# A nanobody against the helices and strand edge of ParE

The site on the plasmid stabilization system protein ParE from Acetobacteraceae poses a mixed chemical problem. Its helices display acidic side chains and an arginine among nonpolar groups, while a neighbouring strand offers backbone hydrogen bonds. A binder has to cover the greasy parts without stranding the charges between them. All structures described here were computed, and every effect on binding was inferred from those models rather than measured.

Target sequence: MRLVWAPTAIRHLREAGGFIAQDNPDAADALIARIAETADSLALFPTSGRAAADGRRILSVPRTPFRLVYQLEGGIILILAVWHGARAWPFDPR

Starting nanobody: DVQLVESGGGLVHPGGSLRLSCAASGRTASIQMTGWFRQAPGKDREFVAAITRRRGSTYYADSVQGRFTISRDNDKNSVYLQMNSLKPEDTAVYYCAAGLVANVIFETDVFDYWGRGTQVTVSS

Predicted starting complex, target first:
Amino acid sequence: MRLVWAPTAIRHLREAGGFIAQDNPDAADALIARIAETADSLALFPTSGRAAADGRRILSVPRTPFRLVYQLEGGIILILAVWHGARAWPFDPR
Amino acid sequence: DVQLVESGGGLVHPGGSLRLSCAASGRTASIQMTGWFRQAPGKDREFVAAITRRRGSTYYADSVQGRFTISRDNDKNSVYLQMNSLKPEDTAVYYCAAGLVANVIFETDVFDYWGRGTQVTVSS
């Protein structure tokens, strides 16, 4: 399947990396890479995230507090958000 | 912080070939896609080609498909654009760009880092 990042999700990734980079640039680079690699795995395993409301799916990024919010649409995996798991977002079904 | 440096531009006759190089340095571990854009005078910057880090998937604009080949050398942190069968319409400044995500939508705002560009001129 083809992986598409929505502009909002790219902004979330940049913000997550940018916050950490102020104090620890190497950790920021590692976080960004791990989030992006986790998203890339969905091309092989598109249903690995759990089902959530409104046809969305949620995949935890291993060894980080971040989650990917995505949906599957006609051969496309659409990454909608990169979201910190400690925050209460309306689309996280906890 | 990432620096991208292009090289290999120049003047060539129609039908000729050039090979562009983009060397990446700095904090490159987070880069997931590297590509090429070009900008002719008076026009918007347009997508040319991209290659993904993990899968090595390649993407091309319709105008260059079959004539240009993007490739990479991970050991040298470098990406190359082999440009064959060059046409006057290929005349532009060519920019290397790198992004934090492997996306199949190639708008300029998807890419996080940009080189200064290298001039390619195809003229009789």
């Amino acid at each position: 399947m083809r992986l598409v990042w929505a502009p909002t999700a790219i902004r979330h990734l940049r913000e997550a990396g940018g916050f950490i980079a102020q104090d620890n640039p190497d950790a920021a680079d590692a976080l960004i890479a791990r989030i992006a690699e986790t998203a890339d795995s969905l091309a092989l395993f598109p249903t690995s995230g759990r089902a959530a409301a409104d046809g969305r799916r949620i995949l935890s990024v291993p060894r980080t507090p971040f989650r990917l919010v995505y949906q599957l649409e006609g051969g496309i995996i659409l990454i909608l958000a990169v979201w910190h798991g400690a925050r209460a977002w309306p689309f996280d079904p906890r | 912080d990432v620096q991208l440096v292009e090289s290999g531009g120049g003047l060539v006759h129609p039908g000729g070939s050039l090979r562009l190089s983009c060397a990446a340095s700095g904090r490159t571990a987070s880069i997931q896609m590297t590509g090429w854009f070009r900008q002719a005078p008076g026009k918007d910057r347009e997508f040319v080609a991209a290659i993904t880090r993990r899968r090595g998937s390649t993407y091309y604009a319709d105008s260059v498909q079959g004539r240009f080949t993007i490739s990479r050398d991970n050991d040298k942190n470098s990406v190359y654009l082999q440009m064959n069968s060059l046409k006057p319409e290929d005349t532009a400044v060519y920019y290397c760009a790198a992004g934090l995500v492997a996306n199949v939508i190639f708008e300029t705002d998807v890419f996080d880092y940009w080189g200064r560009g290298t001039q390619v001129t195809v003229s009789s």

Residues are numbered sequentially along each chain, with no antibody numbering scheme. Each mutant was built on, and compared with, the best design so far, called the incumbent. Substitutions always refer to the nanobody.

## The helical face and the strand edge

The first mutant was S30N/F111P. In CDR1, S30 lay against target D29 and I32, while F111 in CDR3 only grazed target R14. The pair was expected to reduce affinity and was dropped. N30 added a hydrogen bond to D29, and P111 stayed marginal, but binder R27 lost its packing on D29 and binder V110 its packing on target I10. Either substitution might have shifted its loop enough to outweigh the new bond.

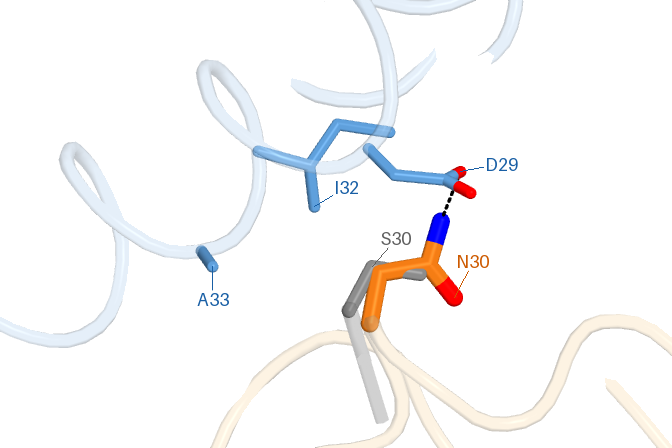
S30N beside target D29, I32 and A33, with the old side chain in gray, the new one in orange and target residues in blue. The close-ups each come from a single predicted structure, whose polar contacts are dashed; some don't hold up in repeat predictions, and the text doesn't count them.

N103T changed a CDR3 residue that rested on target W5 and hydrogen-bonded to its backbone. The models predicted enhanced affinity, and the mutant became the incumbent. T103 kept both interactions, and the adjacent binder V104 gained a backbone-to-backbone hydrogen bond with target L3. Threonine is β-branched and favors extended conformations, so it probably helped this stretch line up with the target strand.

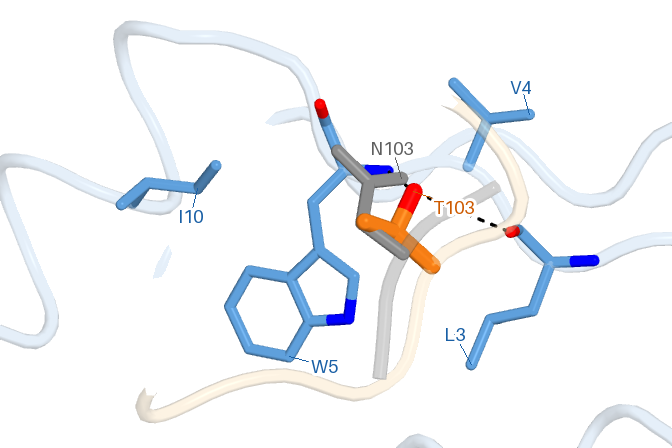
N103T with target L3, V4, W5 and I10.

Further along CDR3, E107D shortened an acidic side chain that had no lasting contact with ParE. Predicted affinity was essentially unchanged, so E107 stayed. The aspartate found no partner either, which likely explains why the length mattered so little.

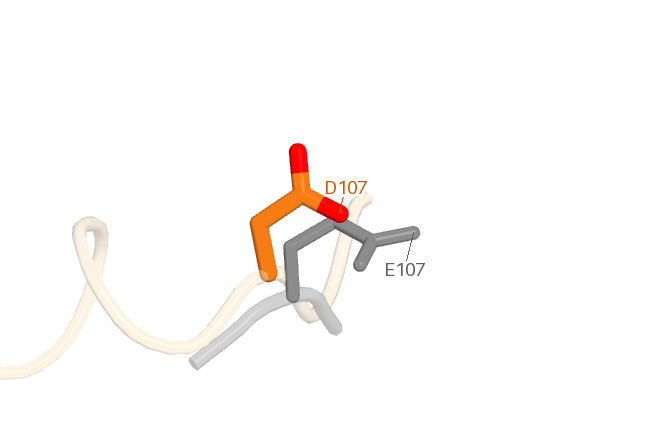
E107D, with no target residue near enough to be drawn.

## CDR3 at the nonpolar patch, with CDR2 alongside

L100I exchanged one isomer for another at a CDR3 position that packed against target I32. This substitution was expected to enhance affinity and was carried forward with T103. I100 reached target L13 and R14 as well as I32, although binder R27 gave up a hydrogen bond to the backbone of target P25. Moving the branch closer to the backbone apparently fitted the same nonpolar volume more snugly against the helices.

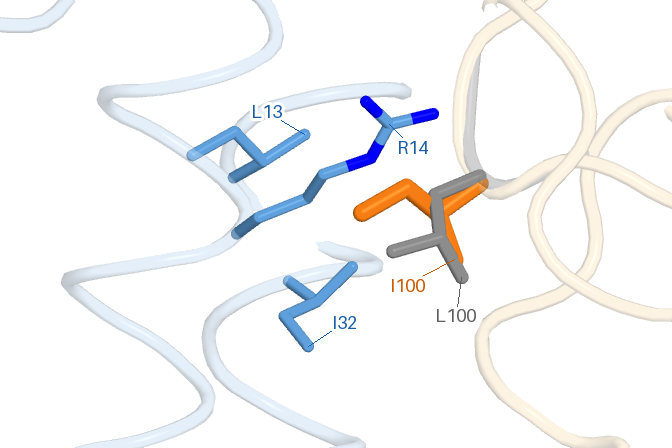
L100I among target L13, R14 and I32.

R55G/I100L removed a CDR2 side chain that by now only brushed target D40 and A43, and restored leucine where isoleucine touched L13, R14 and I32. A large reduction in affinity was predicted, and the incumbent stood. G55 made no stable contact, and L100 again reached only I32. The earlier single substitution suggests that the reversion caused part of the loss, and the flexibility of glycine may have added to it.

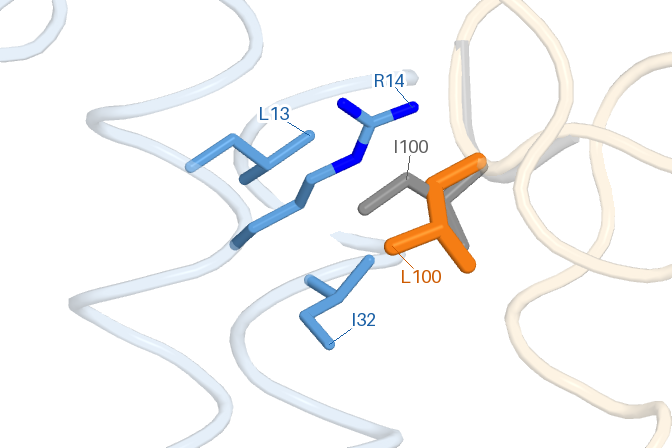
I100L with target L13, R14 and I32.

In R55H/V104M, the same lightly engaged arginine was replaced together with V104, which packed on target R2 and paired with the backbone of L3. This mutant was set aside because it was expected to reduce affinity. H55 just grazed D40, M104 kept the backbone bond and extended its packing to L3, and binder R27 recovered its bond to P25. These contacts do not explain the decline, and neither substitution was tested alone.

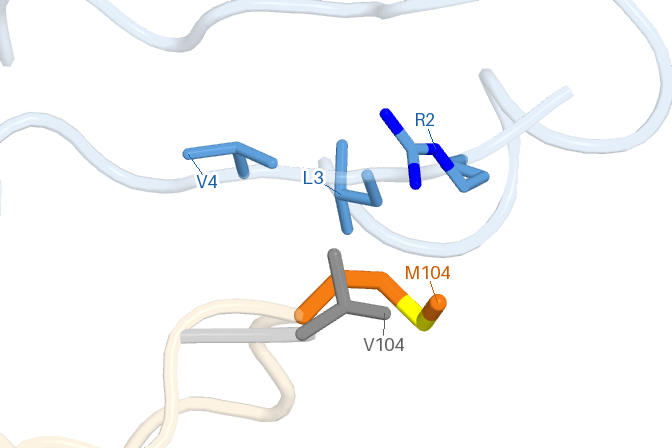
V104M beside target R2, L3 and V4.

## The acidic cluster and the nonpolar patch

R27N altered a CDR1 arginine that lay across target P25, D26 and D29 and formed salt bridges with both aspartates. Affinity was expected to fall sharply, so the arginine remained. The mutant could not be placed on ParE with confidence, leaving no reliable contacts to inspect. Asparagine is short and neutral, and presumably could neither span the acidic cluster nor offset its charge.

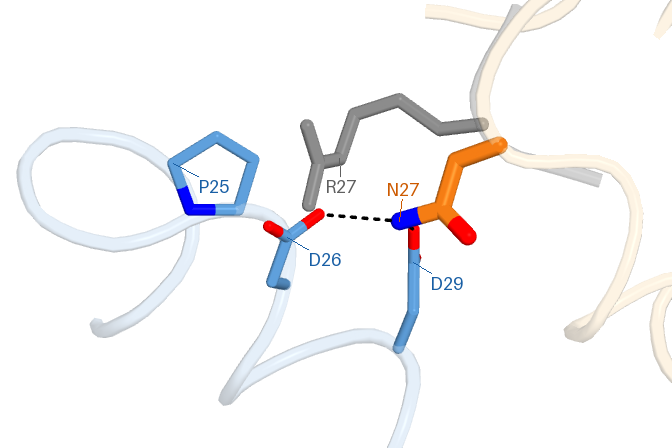
R27N near target P25, D26 and D29.

R27K/I100W put a different cation in place of that doubly bridging arginine, and a large aromatic in place of the isoleucine on target L13, R14 and I32. The combination was predicted to reduce affinity greatly and went no further. K27 bridged only to D26 while packing on D29. W100 touched the same residues as isoleucine, and binder R54 lost its packing on target D40. Lysine may have covered the acids less well, or tryptophan may have been too bulky, but the pair could not distinguish these explanations.

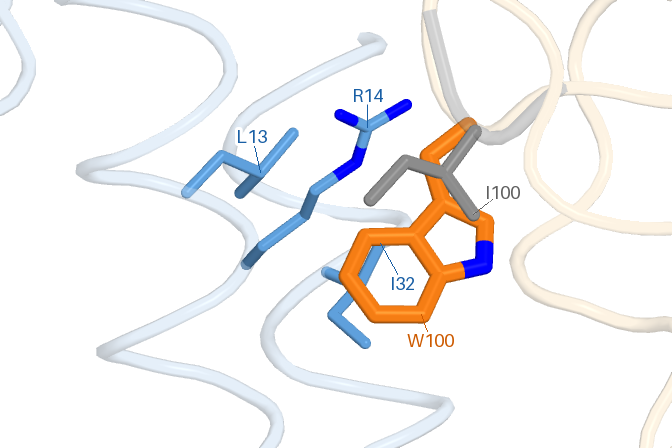
I100W against target L13, R14 and I32.

I100E introduced a negative charge where isoleucine contacted L13, R14 and I32. The expected result was a severe loss of affinity, and I100 was retained. No trustworthy binding orientation emerged. Although target R14 might seem an inviting partner, a carboxylate here would probably have to shed water beside two hydrophobic side chains, which is costly.

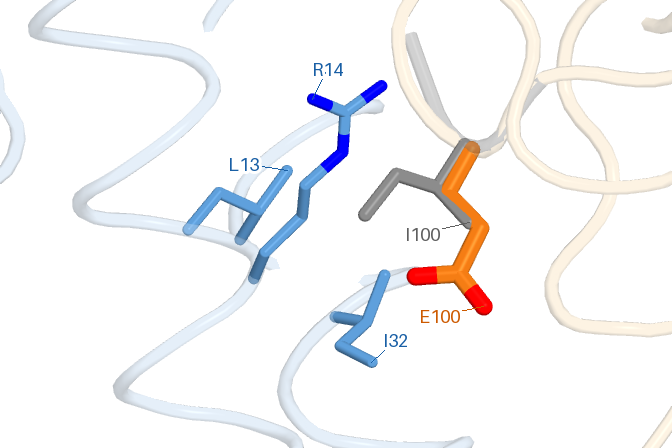
I100E laid onto the earlier design's pose, with target L13, R14 and I32.

## CDR2 and the flanking CDR3 contacts

R54H replaced a CDR2 arginine that formed salt bridges with target E37 and D40 and also packed on D40. The models indicated no appreciable change in affinity, and the incumbent was kept. H54 hydrogen-bonded to E37 and packed against it, while binder S30 gained packing on target D29. Exposed salt bridges compete with water, so these may have been worth no more than the contacts that replaced them.

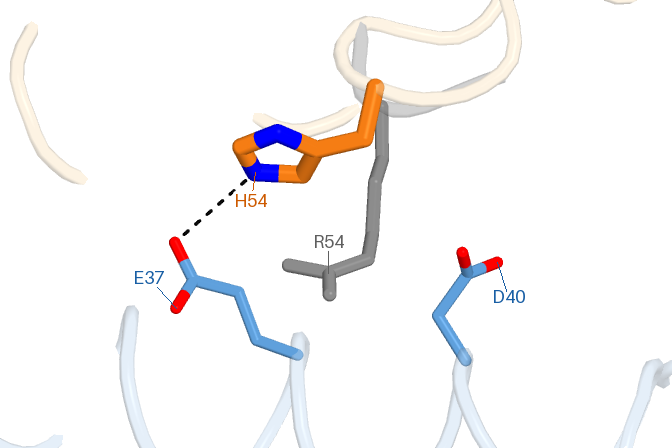
R54H facing target E37 and D40.

R54N/D112Q neutralized both that arginine and the CDR3 aspartate that formed a salt bridge with target R14. Reduced affinity was predicted, and neither substitution was adopted. N54 scarcely reached D40, and Q112 merely packed on R14. Binder D109 also lost its backbone hydrogen bond to R14, although binder R27 regained the bond to P25. Since position 54 had tolerated histidine, the weakened hold on R14 was a plausible cause, but asparagine's poor contact could also have contributed.

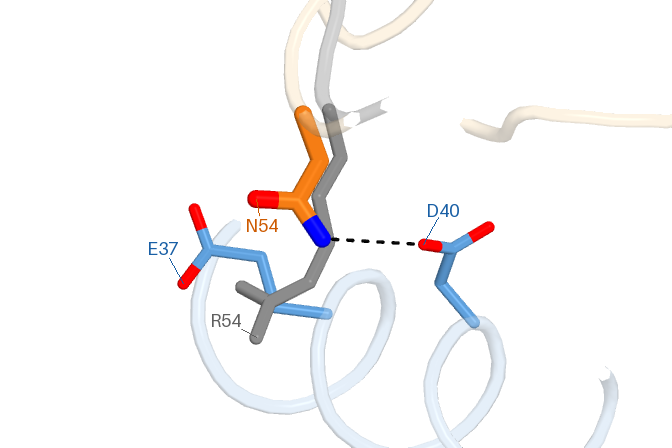
R54N beside target E37 and D40.

R54H/I105P again exchanged the arginine bridging E37 and D40, this time along with a CDR3 isoleucine that rested on target V4. The pair was expected to reduce affinity substantially and was discarded. H54 packed on E37, P105 had no persistent contact, and binder R27 lost its salt bridge to target D26. Because R54H alone had been neutral, proline was the likely culprit. Its ring restricts the backbone and may have distorted the segment beside the target strand.

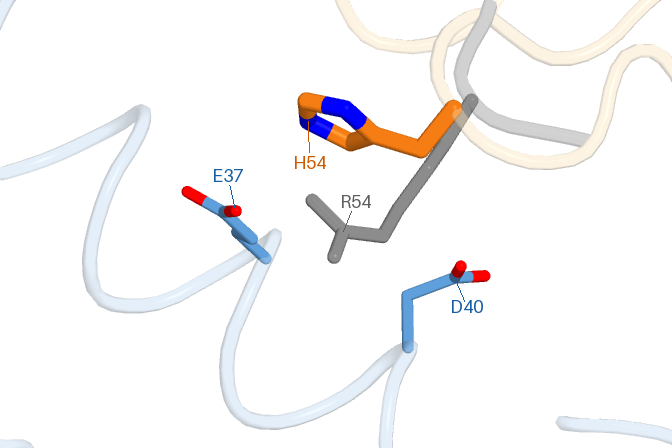
R54H, from the R54H/I105P mutant, with target E37 and D40.

## CDR1 and CDR2 along the helix, and the strand edge

Q32M/R55F placed hydrophobic side chains in both loops. Binder Q32 had packed on target A36, and R55 had only skimmed target D40 and A43. Together the substitutions were expected to enhance affinity, making this mutant the incumbent. M32 spread across target A33, A36 and E37, and F55 settled on A43 and L44. The backbones of binder A29 and S30, and the S30 side chain, gained hydrogen bonds to target D29, while binder R27 lost its salt bridge to that aspartate. Covering the helix's nonpolar surface probably helped, though the credit could not be divided between the two substitutions.

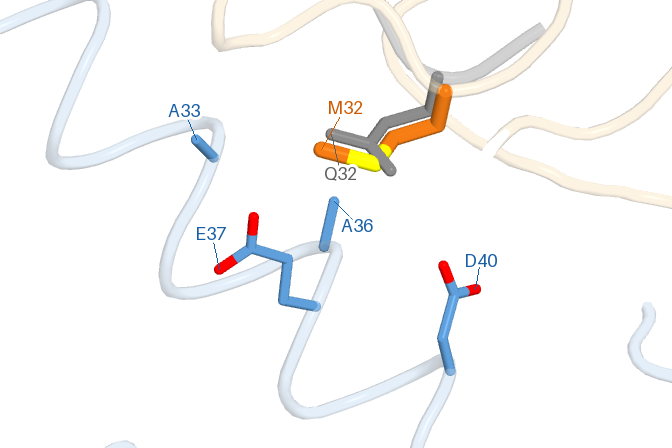
Q32M along target A33, A36, E37 and D40.

R27I/R54L replaced two arginines with aliphatic residues. R27 packed on target P25 and D29 and still bridged to D26, whereas R54 now made only glancing contact with target E37, D40, S41 and L44. Predicted affinity dropped steeply, so both arginines stayed. I27 preserved the packing but not the salt bridge, and L54 lay against D40. Both put nonpolar groups beside carboxylates, and the earlier R27N result suggested that losing the charge at position 27 mattered.

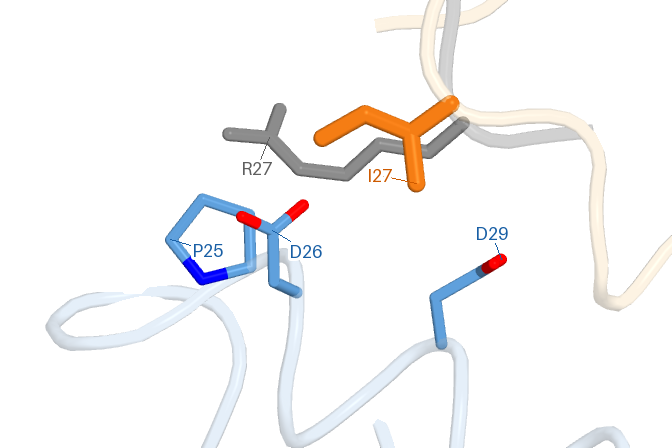
R27I with target P25, D26 and D29.

A29T/S30Q enlarged two small CDR1 residues. Both hydrogen-bonded to target D29 through their backbones, and S30 also did so through its side chain while packing on target D29, I32 and A33. The mutant was expected to reduce affinity and was not kept. T29 only grazed D29 and A33, Q30 packed on D29 and I32, and the hydrogen bonds from both positions disappeared. Binder R27 regained its bridge to D29 and binder I105 its packing on target V4, apparently without compensating. The larger side chains may have kept the loop from approaching the aspartate closely.

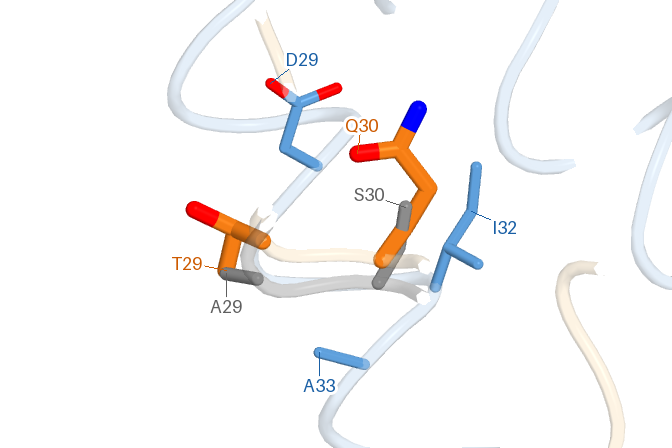
A29T and S30Q beside target D29, I32 and A33.

S30E/V104P changed the serine bonded to target D29 and the valine that packed on target R2 and paired with L3. The prediction was a major reduction in affinity, and the incumbent remained. No binding mode could be modelled with confidence. Glutamate might have been repelled by D29, and proline lacks the backbone NH used in strand pairing, so either could have been responsible.

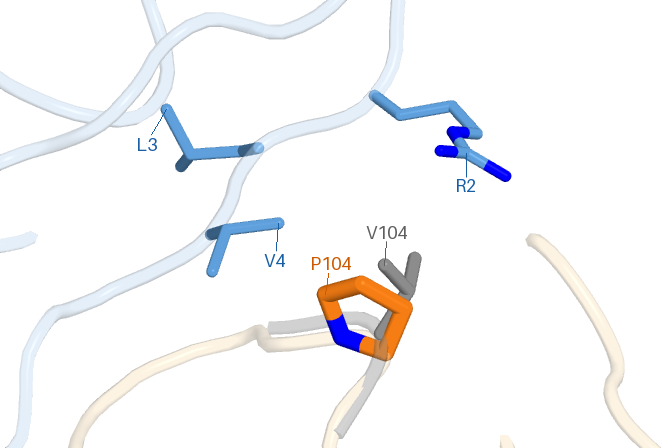
V104P laid onto the earlier design's pose, with target R2, L3 and V4.

## What the ParE surface favors

The best design overall carried Q32M/R55F/L100I/N103T. Its interface was modelled with confidence, and it was expected to have much higher affinity than the starting nanobody.

Final nanobody: DVQLVESGGGLVHPGGSLRLSCAASGRTASIMMTGWFRQAPGKDREFVAAITRRFGSTYYADSVQGRFTISRDNDKNSVYLQMNSLKPEDTAVYYCAAGIVATVIFETDVFDYWGRGTQVTVSS

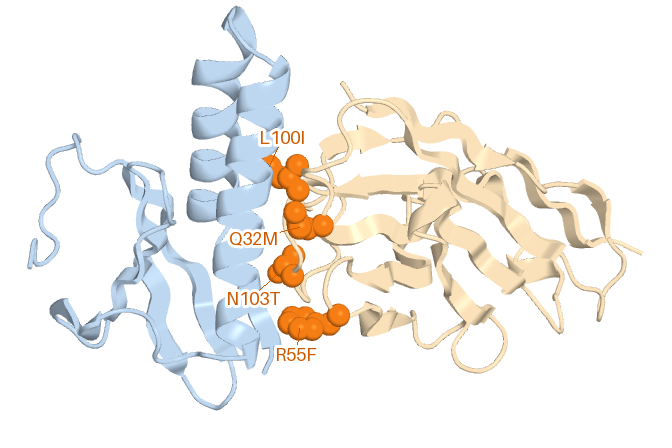
The final complex, with ParE in pale blue, the nanobody in pale orange and side chains that differ from the start as orange spheres.

In CDR3, the predictions favored a compact, branched hydrophobe at binder position 100, with isoleucine against target L13, R14 and I32. T103 and V104 supplied hydrogen bonds to the target strand, and V101 covered target W5 and I10. Binder D112 and the backbones of D109 and V110 held target R14.

In the other loops, the models favored arginine at position 27 for the acidic cluster and small residues at 29 and 30 for bonding to target D29. Methionine at 32 and phenylalanine at 55, tested as a pair, suited the helix from target A33 to L44. Position 54 tolerated histidine, and position 107 tolerated aspartate.

The predictions argued most directly against an acid at 100, asparagine at 27 and proline at 105. Less certainly, because these changes came in pairs, they also discouraged tryptophan at 100, proline at 104, larger side chains at 29 and 30, and loss of the charge at 112.